# Mutating a minibinder against a Pseudonocardia SseB-domain protein

The surface covered by the binder combined several helices, rich in aliphatic and aromatic side chains, with exposed β-strand edges and their adjoining loops. It belonged to an SseB N-terminal domain-containing protein from Pseudonocardia, shown here as a sequence that may be one domain of the whole.

Target sequence: MTSPASDLDIDQLAAAVREEPTPANFARLWRAVFTLERWYLIPTGSPDDPRPMLGLVEEQSYLLVFTSERHVKGFAVDQGGVREGRGVAVMTISPMALTNLAPNLIEQGVSGVLFDQGQSGFAAPVAGLQSLHDQFSDKPRSSTPHVGPEAAADPAR

Starting 64-residue binder: MSRRQRRQLREVLRIFGLPPRDDSDLEVDERGRLNRPDFLLVVVEINGELFFILFFKNRKIKII

Co-folded model of the target and the binder:
Amino acid sequence: MTSPASDLDIDQLAAAVREEPTPANFARLWRAVFTLERWYLIPTGSPDDPRPMLGLVEEQSYLLVFTSERHVKGFAVDQGGVREGRGVAVMTISPMALTNLAPNLIEQGVSGVLFDQGQSGFAAPVAGLQSLHDQFSDKPRSSTPHVGPEAAADPAR
Amino acid sequence: MSRRQRRQLREVLRIFGLPPRDDSDLEVDERGRLNRPDFLLVVVEINGELFFILFFKNRKIKII
């Protein structure tokens, strides 16, 4: 989604970090990424149990994540498995939901998340997702801090 | 860079499968970049915490 006040361009923000890696440029990139409503994944495997696409770089596995439908469709076309005019199957997930899966990804041997491969191509360690979410997301990791426990706060007393 | 920060950097490089061969592989420039032929790692300190971003160079991604 593009903000009406500024046409936020994650490609441009990633290029800025590459050229001039100041704290401000770093923050602008990750804030833009972690405040998106959804990220895009490429489903693989059977339609009954789709798995998100992984890639190997230097013998380490990375979850391929895309910040827009344009990016994920562009990657799929570049891989040669999709022709013009054919639909591209995608999965979506919120930044918070993917961050909450970080322990599961680590257990599966996933080293990092690789954003927008084929365009800006920038990666973060899976073990660092929680810290990025805490620093740059506008949503808490848990949806609400105390709704369930508050209801049971004094059951006998 | 402090000893603690060098340990964090070494750990992140290990996670990415890019272990340093010696301490010279841990030298980050004044802009926070560890620039190598096959990758660029950017290290930024925010509120006393280190953050990392990795850009791959001249590498192939093998789809699993």

No experiment stands behind these structures or binding outcomes; all are computed predictions.

In the starting model, the binder's second and third strands lay against target residues including Val17, Arg18, Phe26 and Trp30. Binder Leu54 formed a backbone hydrogen bond with target Ala123, the binder's tail paired with target Leu54 and Leu56, and its first helix reached target Tyr62, Ser111 and Pro125. Each design below mutated the baseline, meaning the best binder so far, and was compared with it.

## Design 1: G17N and L54F

With G17N in a loop and L54F in the third strand, the design underperformed in silico. Binder Asn17 gained a hydrogen bond to the backbone of target Glu58 and closer contact with Gln60, while binder Phe54 kept the backbone bond to target Ala123. Elsewhere, contacts with target Leu114 and Gly55 disappeared. Losing glycine's flexibility or adding a bulky ring may have outweighed the new bond.

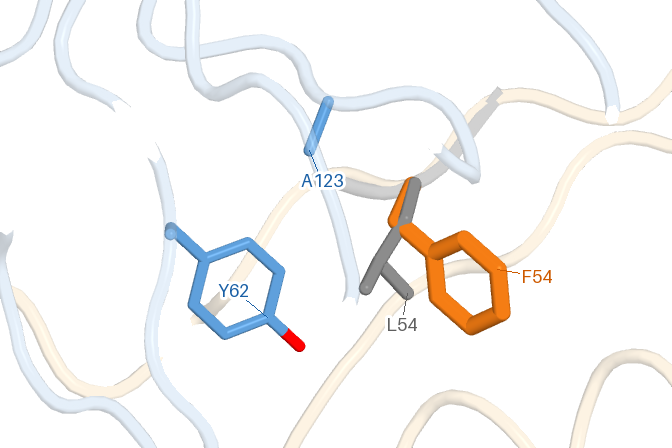
L54F beside target Tyr62 and Ala123, with the old side chain gray, the new one orange and target residues blue. Each close-up shows one of several predicted models, with close polar atoms joined by dashes; the text goes by what most predictions agree on, which may be fewer bonds.

## Design 2: F16L and V44E

Predicted affinity was higher with F16L in the first helix and V44E in the second strand. Binder Leu16 kept phenylalanine's contacts with target Tyr62 and Pro125, gave up Ala124, and gained a backbone hydrogen bond to Tyr62. Binder Glu44 rested on target Pro23 and Phe26 as valine had, presumably through its methylene groups. Binder Val42 now reached target Phe26, and binder Ile53 traded target Phe122 for Val17. The smaller leucine may have let the helix settle, although neither mutation was tested alone. Both entered the baseline.

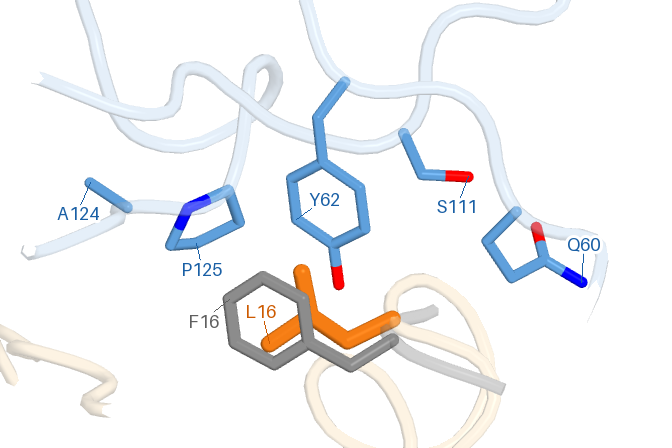
F16L with target Gln60, Tyr62, Ser111, Ala124 and Pro125.

## Design 3: F56P

F56P, in the third strand, was predicted to weaken binding. Binder Phe56 had covered target Val57 and Tyr62, whereas proline touched Leu114 instead, and binder Asp38 came close to the like charge of target Glu58. Proline lacks both an aromatic face and a backbone NH, so it probably suited neither this patch nor the strand.

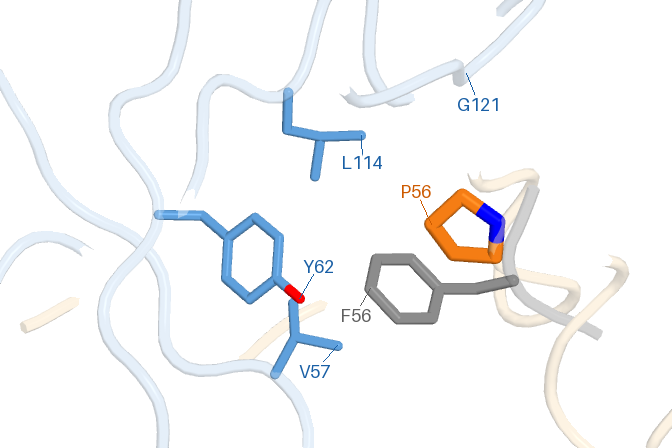
F56P with target Val57, Tyr62, Leu114 and Gly121.

## Design 4: E49A

The third-strand mutation E49A left predicted affinity essentially unchanged. Binder Glu49 had hydrogen-bonded to target Ser131, and alanine made no lasting contact. Water competes for exposed polar groups, which may be why the bond seemed dispensable. The baseline kept Glu49.

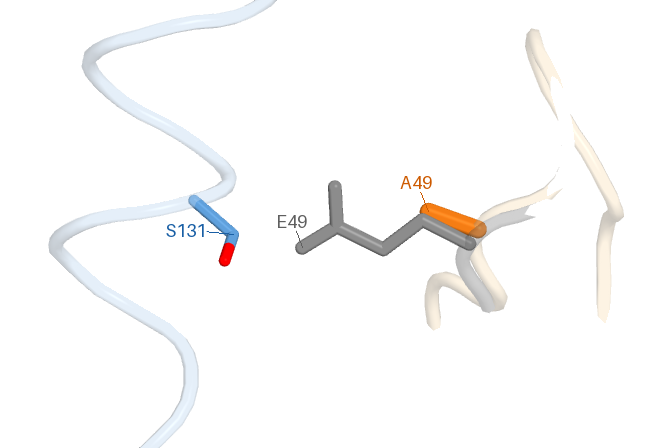
E49A beside target Ser131.

## Design 5: F55Q

F55Q, also in the third strand, brought a large predicted loss. Binder Phe55 had lain against target Val17, Arg18 and Phe122; with glutamine, the binder could not be placed reliably. No new contacts could therefore be read, but a polar amide was probably a poor substitute for a ring covering this largely nonpolar patch.

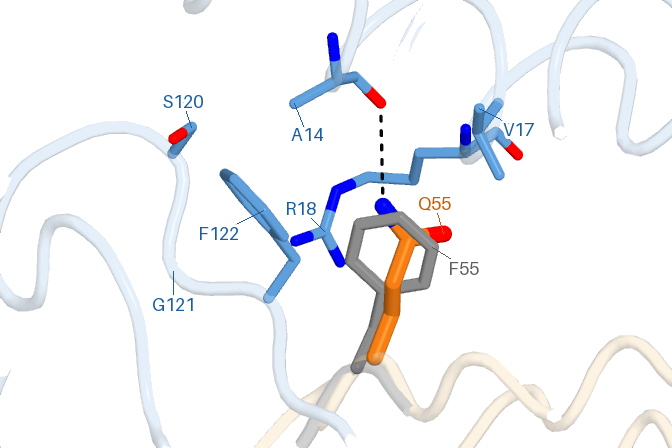
F55Q with target Ala14, Val17, Arg18, Ser120, Gly121 and Phe122.

## Design 6: L40Q and I53L

Combining L40Q in the second strand with I53L in the third made little difference in silico. Binder Gln40 replaced leucine's packing against target Arg18 with a hydrogen bond to that residue's backbone. Binder Leu53 retained target Val17, Phe26 and Trp30 and added Leu29 and Phe122. Both mutations may have been neutral, or their effects may have cancelled. Neither was adopted here.

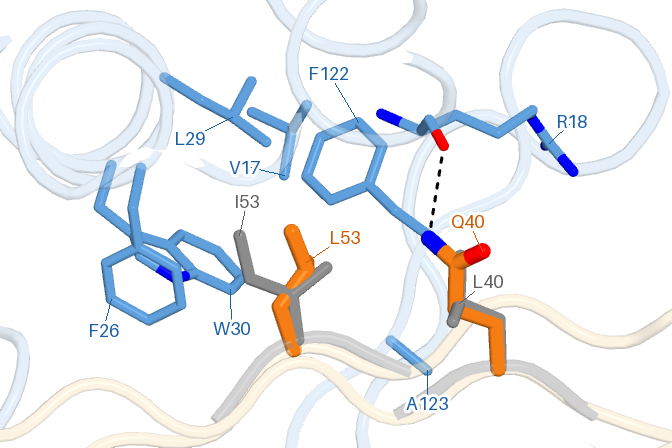
I53L and L40Q with target Val17, Arg18, Phe26, Leu29, Trp30, Phe122 and Ala123.

## Design 7: V42T and K60W

Predicted affinity was far lower with V42T in the second strand and K60W in the tail. Binder Val42 had touched target Val17, Pro21 and Phe26, but threonine kept only Pro21. Binder Lys60 had grazed target Leu56 and Val57, and tryptophan found no steady partner. Exchanging a methyl for a hydroxyl beside nonpolar residues was a plausible cause, though the tryptophan may have shared responsibility.

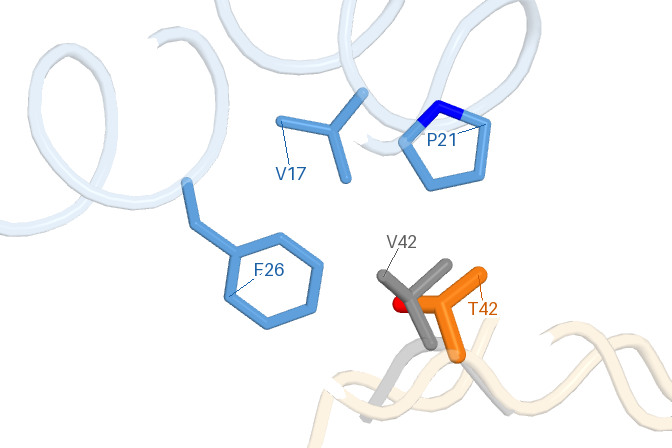
V42T with target Val17, Pro21 and Phe26.

## Design 8: E44D and L54A

E44D and L54A, on the second and third strands, together underperformed in silico. Binder Asp44 still met target Pro23 and Phe26. Binder Ala54 preserved the backbone bond to target Ala123 but lost leucine's packing there, and binder Ile53 parted from target Val17. Both shorter side chains offered less nonpolar surface, so either could have contributed.

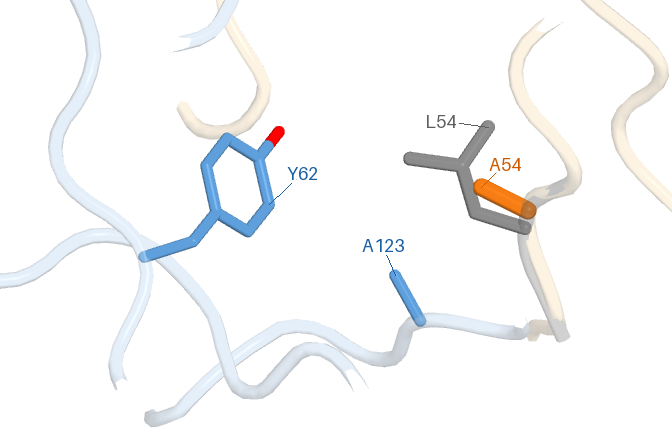
L54A with target Tyr62 and Ala123.

## Design 9: L16F and P37E

A predicted loss followed L16F in the helix and P37E in a loop. Binder Phe16 regained target Ala124 but forfeited the backbone hydrogen bond to Tyr62, and binder Ile53 again lost target Val17. Binder position 37 made no steady target contact in either form. The result fitted a preference for leucine at position 16, although removing a proline could also have loosened the binder's loop.

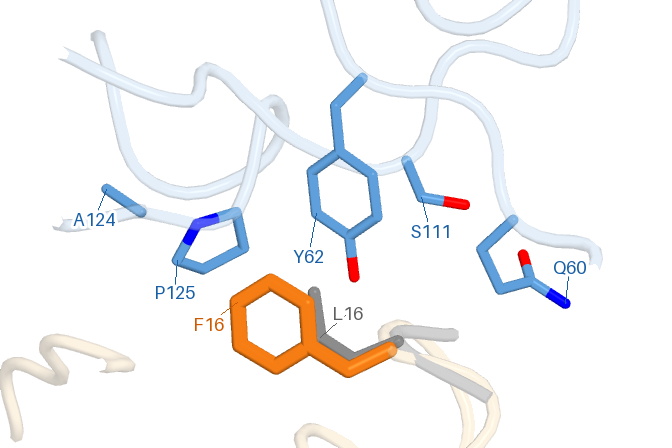
L16F with target Gln60, Tyr62, Ser111, Ala124 and Pro125.

## Design 10: F51M

With F51M in the third strand, predicted affinity held about level. Binder Met51 maintained phenylalanine's contacts with target Phe26, Ser131 and Gln135, losing Leu132. A flexible hydrophobic chain apparently served about as well as a ring. Phe51 stayed in the baseline.

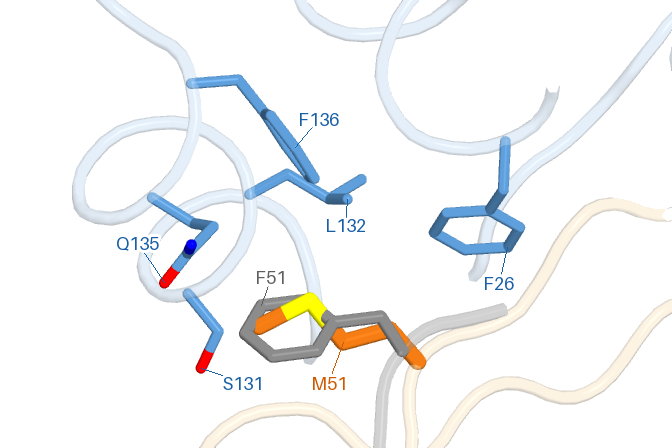
F51M with target Phe26, Ser131, Leu132, Gln135 and Phe136.

## Design 11: L16Y and L54I

L16Y in the helix and L54I in the third strand were predicted to weaken binding sharply. Binder Tyr16 still engaged target Tyr62 and Pro125, and binder Ile54 still engaged target Ala123, with both backbone bonds intact. Elsewhere, contacts shifted: binder Ile53 traded target Val17 for Phe122, and binder Ile63 lost target Phe75. Tyrosine's bulk or isoleucine's branching may have disturbed the fit, but the contacts did not explain so large a loss.

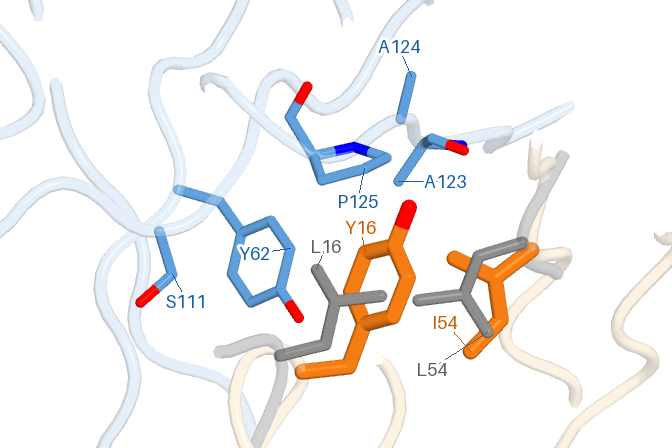
L16Y and L54I with target Tyr62, Ser111, Ala123, Ala124 and Pro125.

## Design 12: I53L and R59K

The design carrying I53L in the third strand and R59K in the tail outperformed the baseline in silico. Binder Leu53 again added target Leu29 and Phe122 to isoleucine's contacts. Binder Lys59, like arginine, lay against target Val57 and Glu58 and formed a salt bridge with the latter. Leucine branches farther from the backbone and may have filled the hydrophobic patch better, but it had brought no net gain alongside L40Q, so lysine could also have mattered. Both mutations were carried forward.

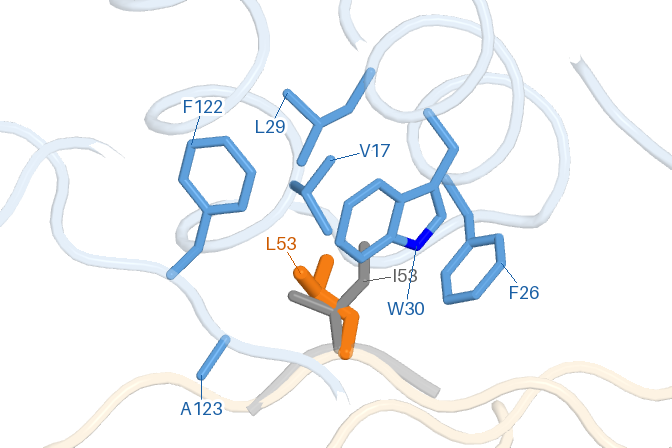
I53L with target Val17, Phe26, Leu29, Trp30, Phe122 and Ala123.

## Design 13: L16R

On its own, the helix mutation L16R lowered predicted affinity greatly. Binder Arg16 lost leucine's hydrogen bond and packing with target Tyr62 and only brushed Pro125. Binder Ile15 also let go of target Ser111, and binder Leu40 of target Arg18. A long, charged side chain was probably ill suited to this nonpolar spot and displaced the helix.

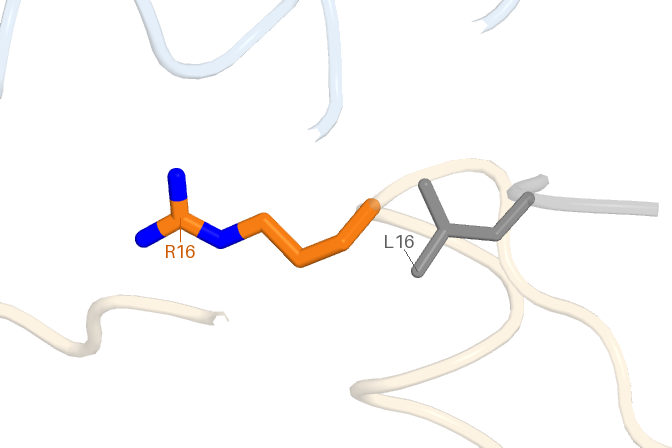
L16R, with the old binder superimposed on the new pose and no target residue near enough to draw.

## Design 14: F56Y

F56Y, in the third strand, underperformed in silico. Binder Tyr56 kept phenylalanine's contacts with target Val57 and Tyr62 and even added a hydrogen bond to Tyr62. The contacts alone did not account for the loss; perhaps stripping water from the hydroxyl cost more than the bond returned.

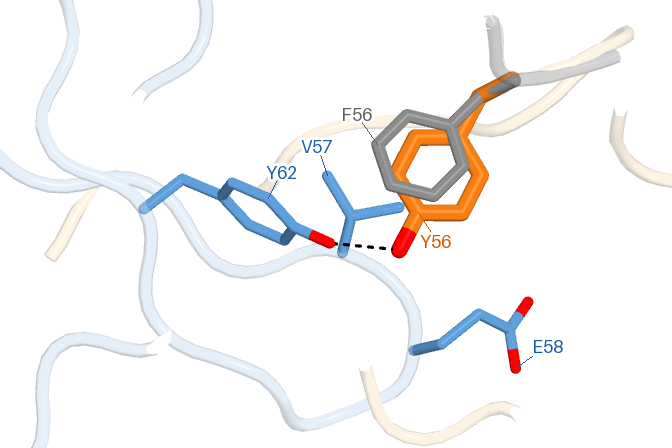
F56Y with target Val57, Glu58 and Tyr62.

## Design 15: L40W and F52I

A large predicted loss came with L40W in the second strand and F52I in the third. Binder Trp40 gave up leucine's contact with target Arg18 and found no stable replacement, while binder Ile52 touched target Pro125 as phenylalanine had. Binder Lys59 lost its packing against target Val57 and Glu58. The large indole may not have fitted, or removing Phe52 may have unsettled the binder's own structure.

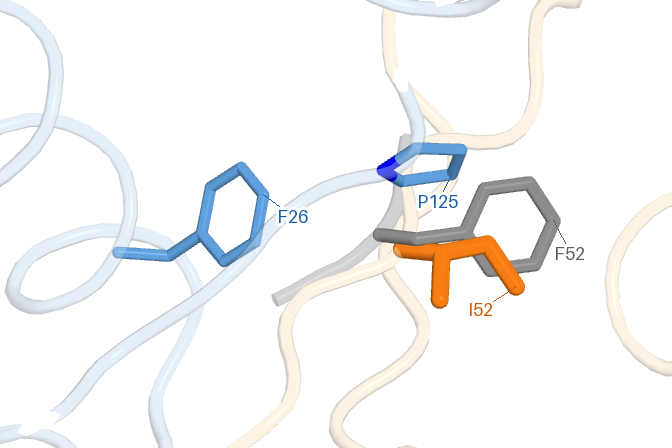
F52I with target Phe26 and Pro125.

## Design 16: I15L and K59R

Predicted affinity was lower after I15L in the helix and K59R in the tail. Binder Leu15 retained the backbone hydrogen bond to target Ser111 but not isoleucine's packing against it. Binder Arg59 reproduced lysine's contacts, including the salt bridge to target Glu58. The lost packing offered one explanation, and a preference for lysine, consistent with design 12, offered another.

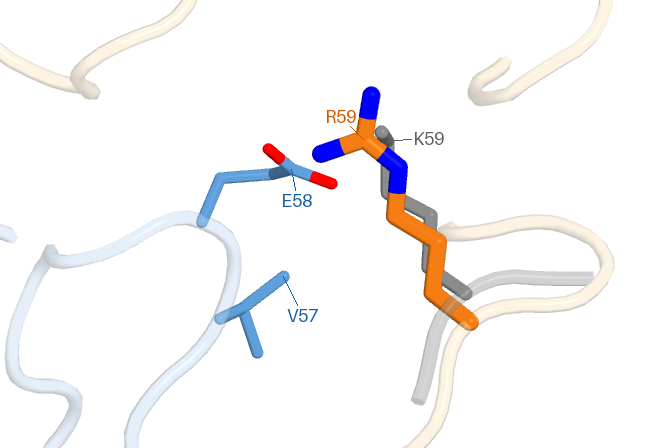
K59R with target Val57 and Glu58.

## Design 17: F51Y and K62Y

F51Y in the third strand and K62Y in the tail performed on a par with the baseline in silico. Binder Tyr51 kept phenylalanine's contacts and added a hydrogen bond to target Gln135. At binder position 62, tyrosine preserved the backbone bond to target Leu56 but lost lysine's packing there. As with methionine, position 51 appeared tolerant. Neither mutation was kept.

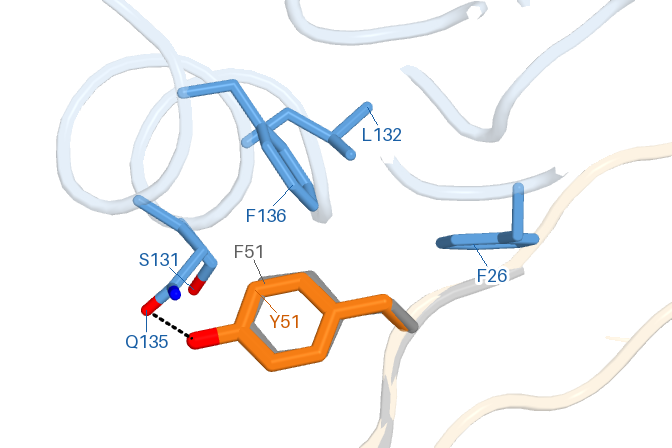
F51Y with target Phe26, Ser131, Leu132, Gln135 and Phe136.

## Design 18: L18F

L18F, in the loop after the first helix, was predicted to strengthen binding. Binder Leu18 had scarcely reached target Glu58, whereas phenylalanine rested against it, and binder Phe56 regained target Leu114. The broader ring probably covered the glutamate's methylene groups more fully. This single mutation joined the baseline.

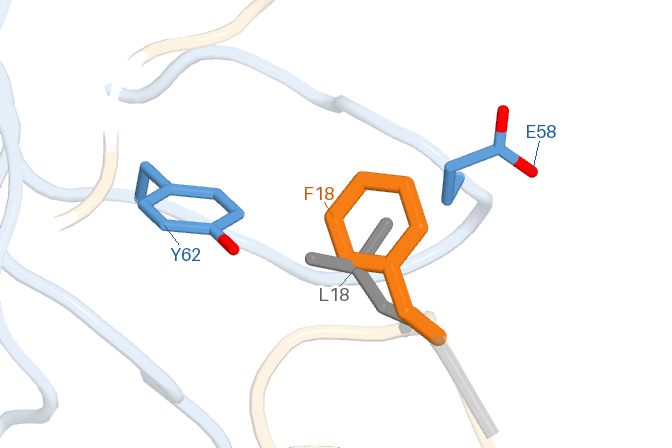
L18F with target Glu58 and Tyr62.

## F16L, L18F, V44E, I53L and R59K together

Design 18 was the best overall. It carried these five mutations, had a confidently modelled interface, and far outperformed the starting binder in silico.

Final binder: MSRRQRRQLREVLRILGFPPRDDSDLEVDERGRLNRPDFLLVVEEINGELFFLLFFKNKKIKII

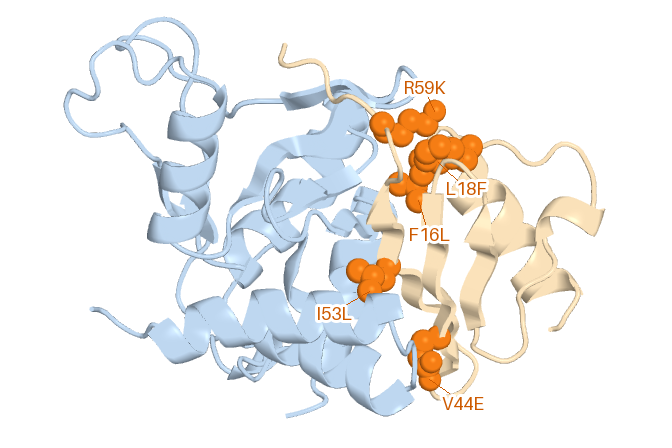
The final complex, with the target pale blue, the binder pale orange and side chains that differ from the start as orange spheres.

The predictions favored a hydrophobic center on the binder's strands: Phe55 against target Val17, Arg18 and Phe122, Phe56 against target Val57 and Tyr62, and, less certainly, Val42 and Leu53 around target Phe26. Backbone bonds from binder Leu54, Lys62 and Ile64 flanked this center, pairing with target Ala123, Leu56 and Leu54, respectively.

Around the helix, they favored binder Leu16 beside target Tyr62 and Pro125, and binder Phe18 against target Glu58. Binder Ile15, Leu40, Glu44, Leu54 and the salt-bridging Lys59 were also retained, though their evidence came only from paired mutations. Binder position 51 accepted phenylalanine, methionine or tyrosine, and position 49 did not need its hydrogen bond.

The predictions disfavored glutamine at binder position 55, proline or tyrosine at 56, and arginine at 16. Paired mutations also cautioned against aromatic rings at 16, threonine at 42, and tryptophan at 40 or 60. Overall, they favored well-fitted nonpolar side chains over additional side-chain hydrogen bonds.